# Shaping a nanobody against a Paenibacillus YraN family protein

A glutamate sits on a helix of the target, a YraN family protein from Paenibacillus, with an arginine and several leucines nearby. What should a nanobody offer such a mix of charged and oily side chains? All structures and outcomes here are computed predictions, and none comes from an experiment.

Target sequence: MTKSRKAAGTEGERLAQEHLALYGYEILDVNWRCKAGELDIVAKKDGTLIFVEVRARTASSMHAFGAPQESVDYRKRMKLRRLAEIYLLQTGRSGVPVRFDVIAVTLASIGGASDIRHIQNAL

Starting nanobody: EVQLVESGGGLVQAGESLRLSCAASGSISGARLLGWYRQPPGKQREGVAAILSGDLLEYAESVKGRFAISKANAKNTVYLQMNSLRPEDTAVYYCKVWLGKDNYWGQGTQVTVSS

Co-folded model of the target and the binder:
């Protein structure tokens, strides 16, 4: 392990954006902020607005905690739904279909391969 | 601005292999995505394979285990090795370079796989 946790989080978000670009998502906003919090990635595909939560871990962090990448606890779910509502209002997109996804990124240490898991409808 | 030229397409029999090349007019070492896409007859263009940041490789499910993407930074070239080709792989194959802001696309190379 040679990367800091902040650098790992930033790299994970970059990879998540690249993954989305490969699969035809249009990225509308990254790290969108308001007084209530922030949204990691806002994307669009096939007329649906997708709010993507990015979870990044290094290989050593996985050894400590396993791979908890799919679930979002209830408090975070409610916060994300609130932030999505604010986003829709501020951008004039009320009534647009929405979806919440998680992209879990495991960053390889030296010489290893990183992994990306995209969980659609994760909330 | 980056210009991309694909080559290596052609007509082959099912089960055979082809190797596509994509030559870039400029450096590809800073690209966030180096990818291959394909457009089957009468269908929309779809992602096939990509090299992401940190040399992470991604493949569409339909090609996993059969196709391999690679690059040679010194030659500013991206490759797609296509093994065990099937008629459903018939498409125009496009190379893409994404630098984070703009997408650069090649003009495409035809791959036709006969049964």
């Amino acid at each position: 392990m040679t990367k800091s946790r902040k650098a790992a989080g930033t790299e994970g978000e970059r990879l998540a954006q690249e993954h989305l670009a490969l699969y035809g998502y249009e990225i509308l906003d990254v790290n969108w902020r308001c007084k209530a919090g922030e949204l990691d990635i806002v994307a669009k595909k096939d007329g649906t607005l997708i709010f993507v939560e990015v979870r990044a871990r290094t290989a050593s962090s996985m050894h400590a905690f396993g791979a908890p990448q799919e679930s979002v606890d209830y408090r975070k779910r409610m916060k994300l739904r609130r932030l999505a509502e604010i986003y829709l209002l501020q951008t004039g997109r009320s009534g647009v279909p929405v979806r919440f996804d998680v992209i879990a990124v495991t960053l390889a240490s030296i010489g290893g391969a990183s992994d990306i898991r995209h969980i659609q409808n994760a909330l | 601005e980056v210009q991309l030229v694909e080559s290596g397409g052609g007509l082959v029999q099912a089960g055979e292999s082809l190797r596509l090349s994509c030559a870039a007019s400029g450096s590809i070492s800073g690209a966030r995505l180096l990818g291959w896409y394909r457009q089957p007859p009468g269908k929309q263009r779809e992602g096939v394979a990509a090299i992401l940041s940190g040399d992470l490789l991604e493949y569409a499910e339909s090609v996993k285990g059969r196709f391999a993407i690679s690059k040679a930074n010194a030659k500013n070239t991206v490759y797609l090795q296509m093994n065990s080709l099937r008629p459903e792989d018939t498409a125009v194959y496009y190379c893409k370079v994404w630098l984070g802001k703009d997408n650069y696309w090649g003009q495409g190379t035809q791959v036709t796989v006969s049964s």

Numbering runs sequentially along each chain, not by an antibody scheme. Every mutation is in the nanobody and is compared with the current lead, the best design so far.

## Design 1: L52R

Leu52, in CDR2, packs against that glutamate, the target's Glu18. Would a positive arginine suit it better?

Prediction: A large loss, with no reliable pose. A salt bridge looks tempting, but the position may need compact nonpolar packing instead.

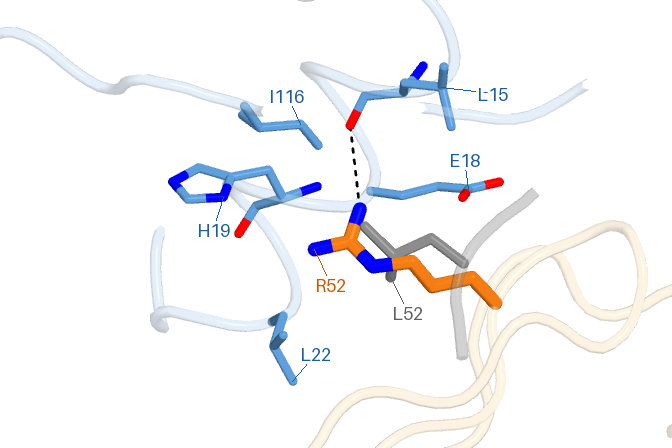
L52R near target Leu15, Glu18 and His19, with the old side chain gray, the new one orange and target residues blue. Here and below, any dashes link polar atoms that lie close in one sampled model; only those that persist from model to model count as bonds in the text.

## Design 2: R32Y

Arg32, in CDR1, forms a salt bridge with target Glu18 and hydrogen bonds to Gln17 and the backbone of Arg14, despite Arg14's like charge. What does tyrosine do here?

Prediction: It comes out far behind, and its placement is uncertain. A neutral ring cannot form the salt bridge, which probably matters more than relieving repulsion.

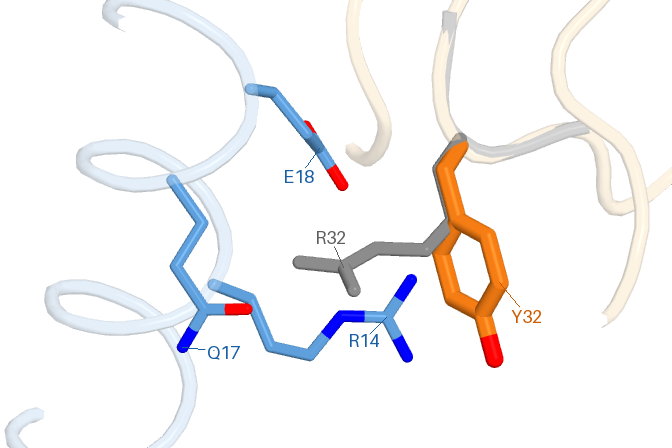
R32Y overlaid on the lead's pose, beside target Arg14, Gln17 and Glu18.

## Design 3: S53N

Ser53, in CDR2, hydrogen bonds to target Arg14 and Glu18, and its backbone also bonds to Glu18. Can asparagine take over?

Prediction: The mutation is expected to hurt badly, leaving no dependable pose. The larger amide may not fit where the hydroxyl does.

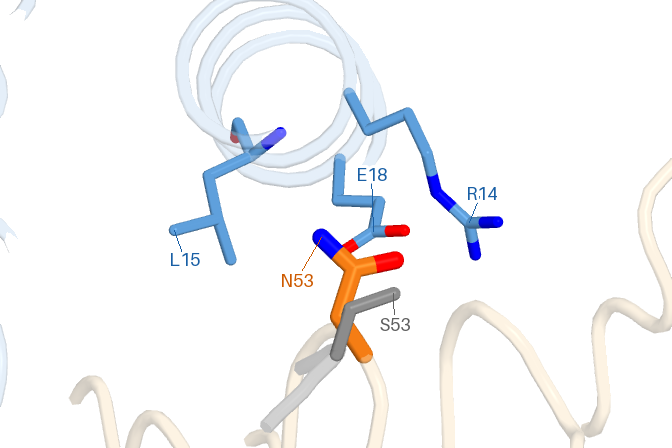
S53N overlaid on the lead's pose, beside target Arg14, Leu15 and Glu18.

## Design 4: L56T

Leu56, in CDR2, rests against target Leu15, Ser114 and Ile116. How does threonine compare?

Prediction: A steep loss, without a convincing complex. Shorter and more polar, threonine probably covers this partly oily patch poorly.

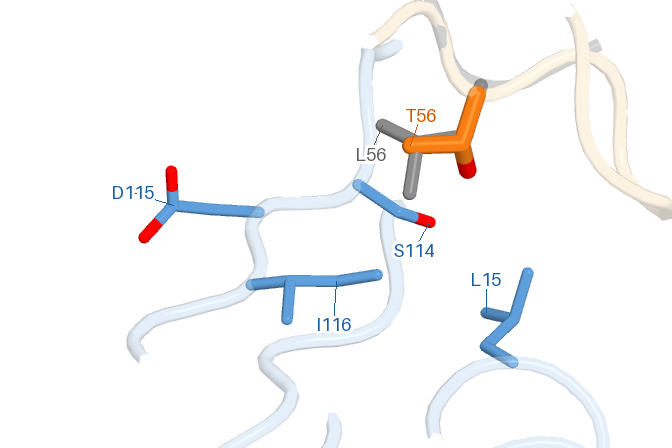
L56T overlaid on the lead's pose, near target Leu15, Ser114 and Ile116.

## Design 5: L52N

Leu52 lies against target Glu18. What about asparagine, similar in size but polar?

Prediction: This design falls far behind and has no trustworthy pose. As with arginine, the likely cost is lost nonpolar surface.

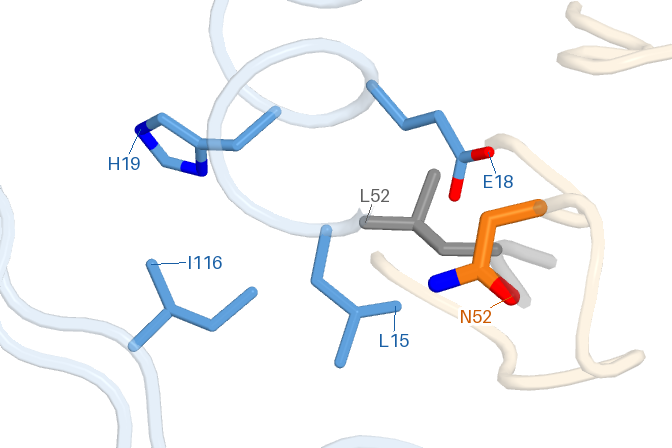
L52N near target Leu15, Glu18 and His19.

## Design 6: G54L

Gly54, in CDR2, makes no steady contact with the target. What happens when it becomes leucine?

Prediction: A gain, making this the current lead. Leu54 only grazes target Glu11, Leu15, Leu107 and Ser114, while the nanobody's Leu56 picks up Asp115. Such light contacts explain little, though leucine may fill space at the rim or restrain the loop.

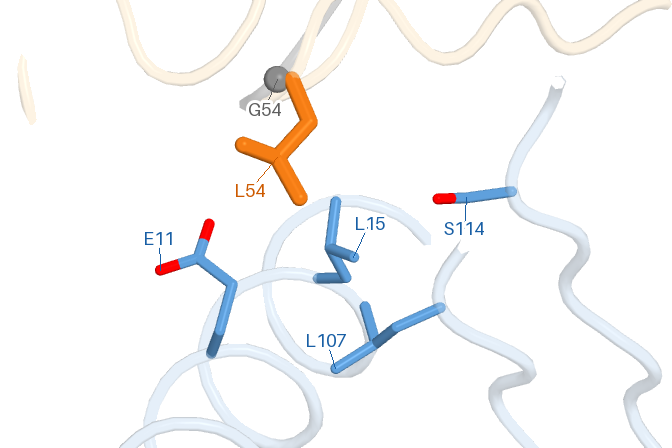
G54L among target Glu11, Leu15, Leu107 and Ser114.

## Design 7: L56T

With Leu54 carried forward, Leu56 packs against target Ser114, Asp115 and Ile116. Is threonine enough in this setting?

Prediction: It is expected to hurt greatly, and the pose is again unresolved. The nearby Leu54 apparently cannot make up for the shorter side chain.

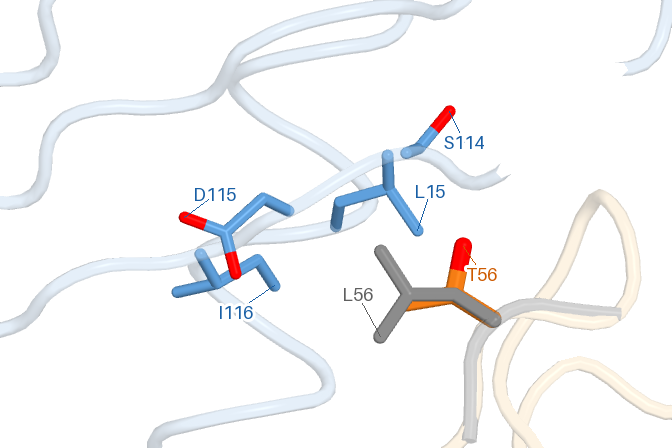
L56T overlaid on the lead's pose, near target Ser114, Asp115 and Ile116.

## Design 8: S53A

In the current lead, Ser53 bonds to target Glu18 through both side chain and backbone. What if alanine removes just the hydroxyl?

Prediction: A large loss, with no settled pose. Alanine adds no bulk, so the hydroxyl itself seems important.

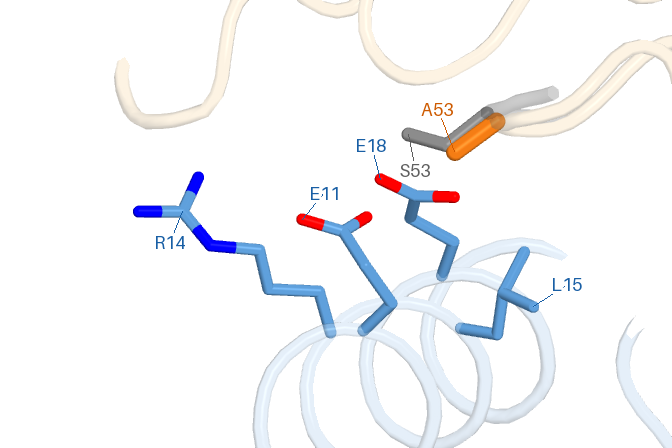
S53A near target Arg14 and Glu18.

## Design 9: S53E

Ser53 hydrogen bonds to target Glu18, with Arg14 nearby. How does glutamate fare between these opposite charges?

Prediction: It trails by a wide margin and cannot be placed reliably. It probably trades a hydrogen bond donor for repulsion from Glu18.

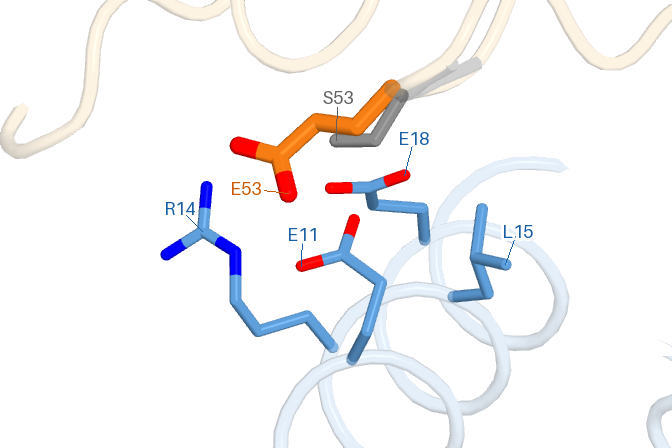
S53E overlaid on the lead's pose, near target Glu11, Arg14 and Glu18.

## Design 10: S53N

Ser53, bonded to target Glu18, now has Leu54 next door. Does that change the answer for asparagine?

Prediction: The loss is again large and the pose uncertain. Asparagine can donate hydrogen bonds, so the distance and angle of the bond probably count too.

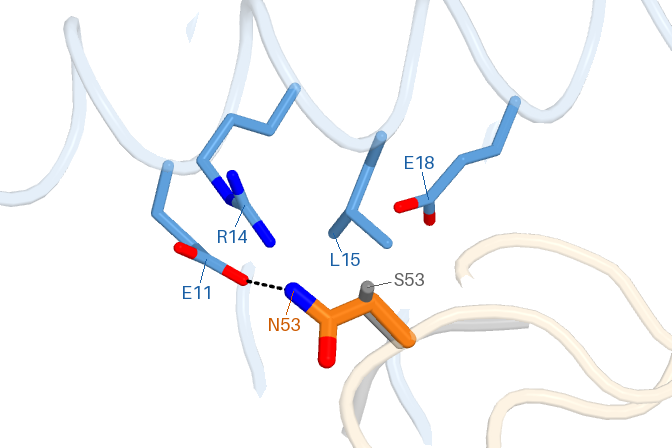
S53N near target Arg14, Leu15 and Glu18.

## Design 11: R32Y

Arg32 retains its salt bridge and hydrogen bonds in the current lead, packing along target Arg14 and Glu18. Can tyrosine fill that role here?

Prediction: Tyrosine comes out far behind, with no credible pose. A ring offers packing, but apparently no substitute for arginine's charge and flexible reach.

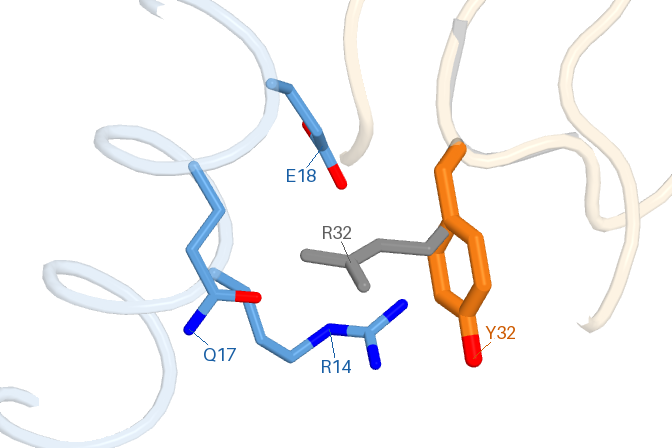
R32Y overlaid on the lead's pose, beside target Arg14, Gln17 and Glu18.

## Design 12: R32N

Arg32 links target Arg14, Gln17 and Glu18. What does the smaller asparagine do?

Prediction: A heavy loss. Asn32 still packs and hydrogen bonds with Glu18, but the salt bridge and the links to Arg14 and Gln17 vanish. A short, neutral donor seems to do only part of the job.

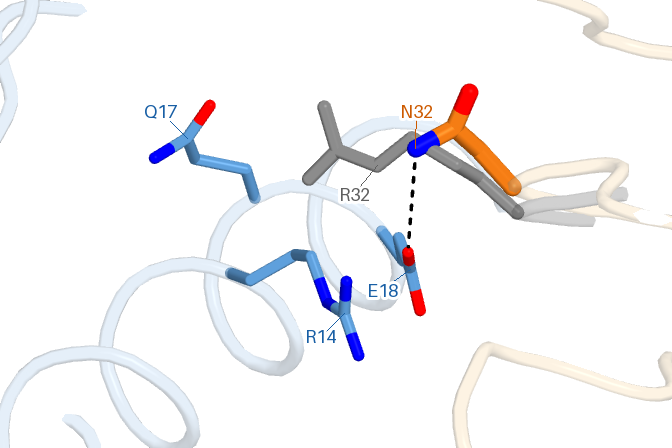
R32N beside target Arg14, Gln17 and Glu18.

## Design 13: L52N

Leu52 still packs against target Glu18. How does asparagine behave with Leu54 present?

Prediction: It lands far behind. Asn52 touches Leu15 and Glu18. Elsewhere, the nanobody's Leu54 gains packing on Leu15, Glu58 on Leu22, and Lys96 bonds to the backbone of Ala21. However, Leu56 loses Ser114, Asp115 and Ile116, suggesting that Leu52 helps seat the loop.

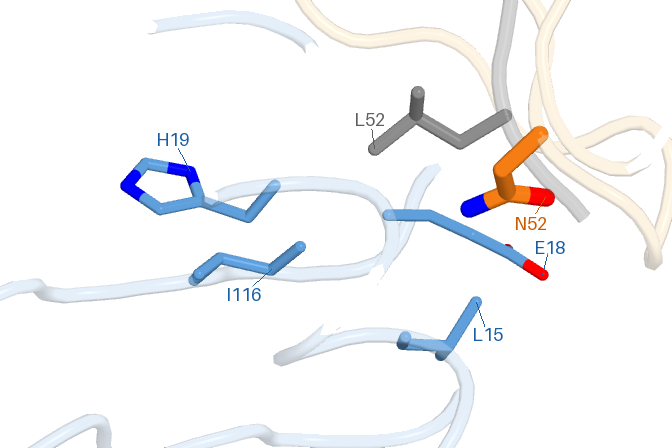
L52N near target Leu15, Glu18 and Ile116.

## Design 14: L54K

Leu54 brushes target Glu11, Leu15, Leu107 and Ser114. Is lysine a better match for these neighbors?

Prediction: The mutation is expected to hurt substantially. Lys54 packs against Glu11 without forming a salt bridge. The nanobody's Tyr37 and Glu58 gain contacts with Leu22, but Leu56 loses Asp115 and Glu58 stops packing on His19. A charge near the target's leucines may shift the fit unfavorably.

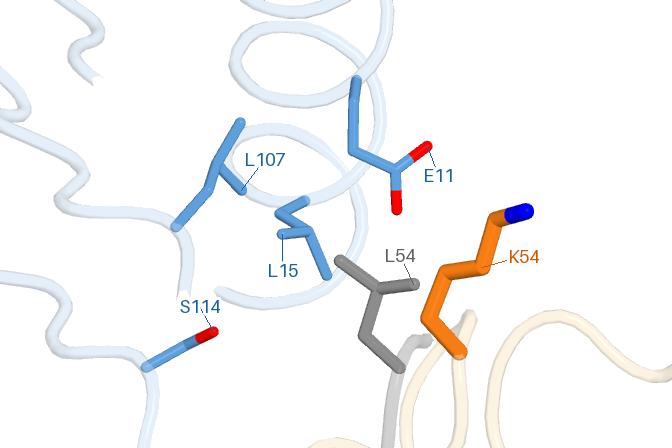
L54K among target Glu11, Leu15, Leu107 and Ser114.

## Design 15: S53G

Ser53 offers target Glu18 both a hydroxyl and a backbone donor. Does glycine's backbone suffice?

Prediction: A large loss, with the pose left in doubt. Like alanine, glycine lacks the hydroxyl, and it may also loosen the loop.

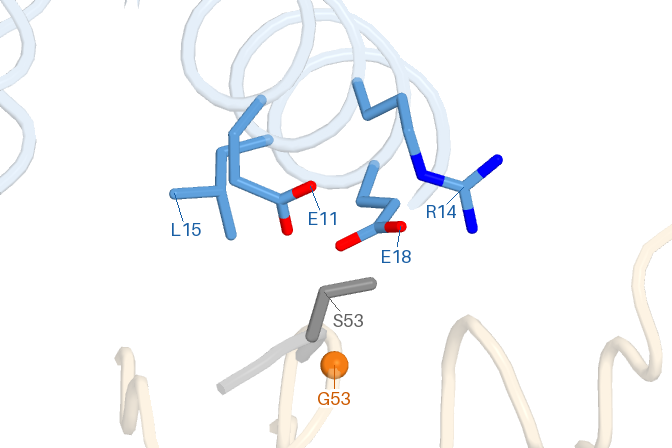
S53G overlaid on the lead's pose, near target Arg14 and Glu18.

## Design 16: R32H

Arg32 pairs with target Glu18 and reaches Gln17 and Arg14. Can histidine, also basic, stand in?

Prediction: Histidine finishes well behind, lacking a dependable pose. Shorter and mostly uncharged at neutral pH, it probably cannot sustain that network.

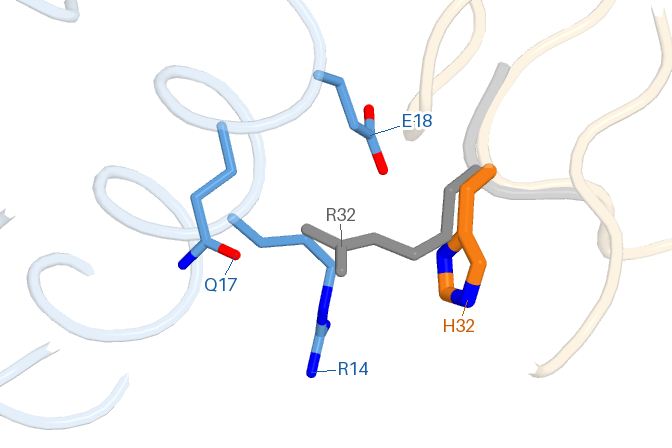
R32H beside target Arg14, Gln17 and Glu18.

## Design 17: S53Y

Ser53 points its hydroxyl at target Glu18. What if tyrosine supplies that group?

Prediction: A severe loss, and no clear placement. The ring likely carries the hydroxyl too far out, consistent with a need for a small donor close to the backbone.

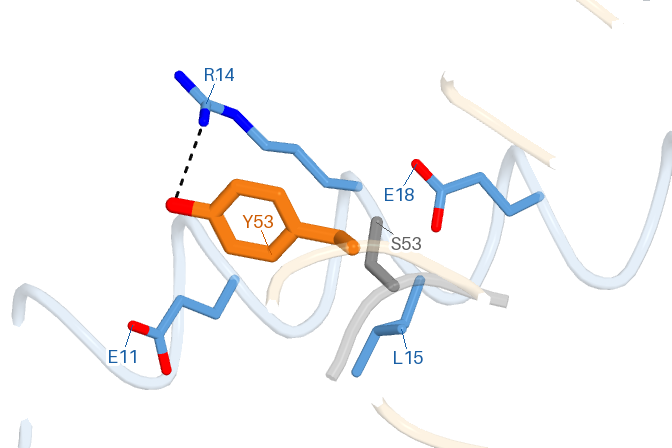
S53Y near target Arg14, Leu15 and Glu18.

## Design 18: E58D

Glu58, in CDR2, hydrogen bonds to target His19 and Tyr23 and packs against His19. What does the shorter aspartate do?

Prediction: It comes out ahead and becomes the current lead. Asp58 keeps both hydrogen bonds and packs on Leu22 and Tyr23. The nanobody's Leu52 now reaches His19, and the backbone of its Ala60 bonds to Tyr23. The shorter acid may let the surfaces settle closer together.

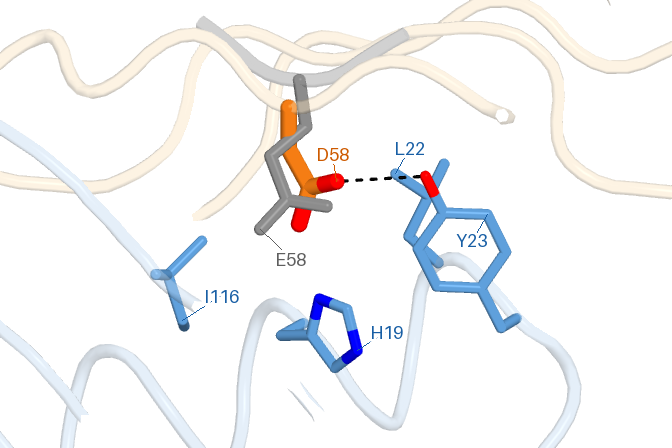
E58D near target His19, Leu22 and Tyr23.

## What this target wants

The best design overall carries G54L and E58D. It comes out far ahead of the start in the prediction, with a confidently modelled interface.

Final nanobody: EVQLVESGGGLVQAGESLRLSCAASGSISGARLLGWYRQPPGKQREGVAAILSLDLLDYAESVKGRFAISKANAKNTVYLQMNSLRPEDTAVYYCKVWLGKDNYWGQGTQVTVSS

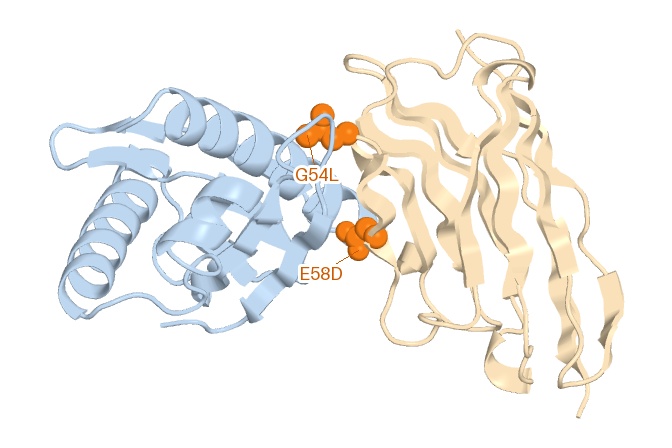
The final complex, with the target pale blue, the nanobody pale orange and the side chains changed from the start as orange spheres.

The predictions favor a precise polar grip on target Glu18: a long, positive arginine at nanobody position 32 and a small hydroxyl, serine, at 53. Around it they favor leucines, at 52 against target Leu15, Glu18 and His19, at 54 beside Glu11, and at 56 over Leu15, Asp115 and Ile116. At 58 they prefer a short acid facing His19 and Tyr23.

The nanobody's Leu33, Tyr37 and Ala50 also pack on target Leu22, Trp98 covers Glu18 and Ala21, and the backbones of Tyr59 and Ala60 bond to Tyr23, though these positions are untested.

The predictions argue against neutral or shorter replacements for Arg32, against enlarging Ser53 or removing its hydroxyl, and against polar or charged side chains in place of the CDR2 leucines, even when a target glutamate lies close by.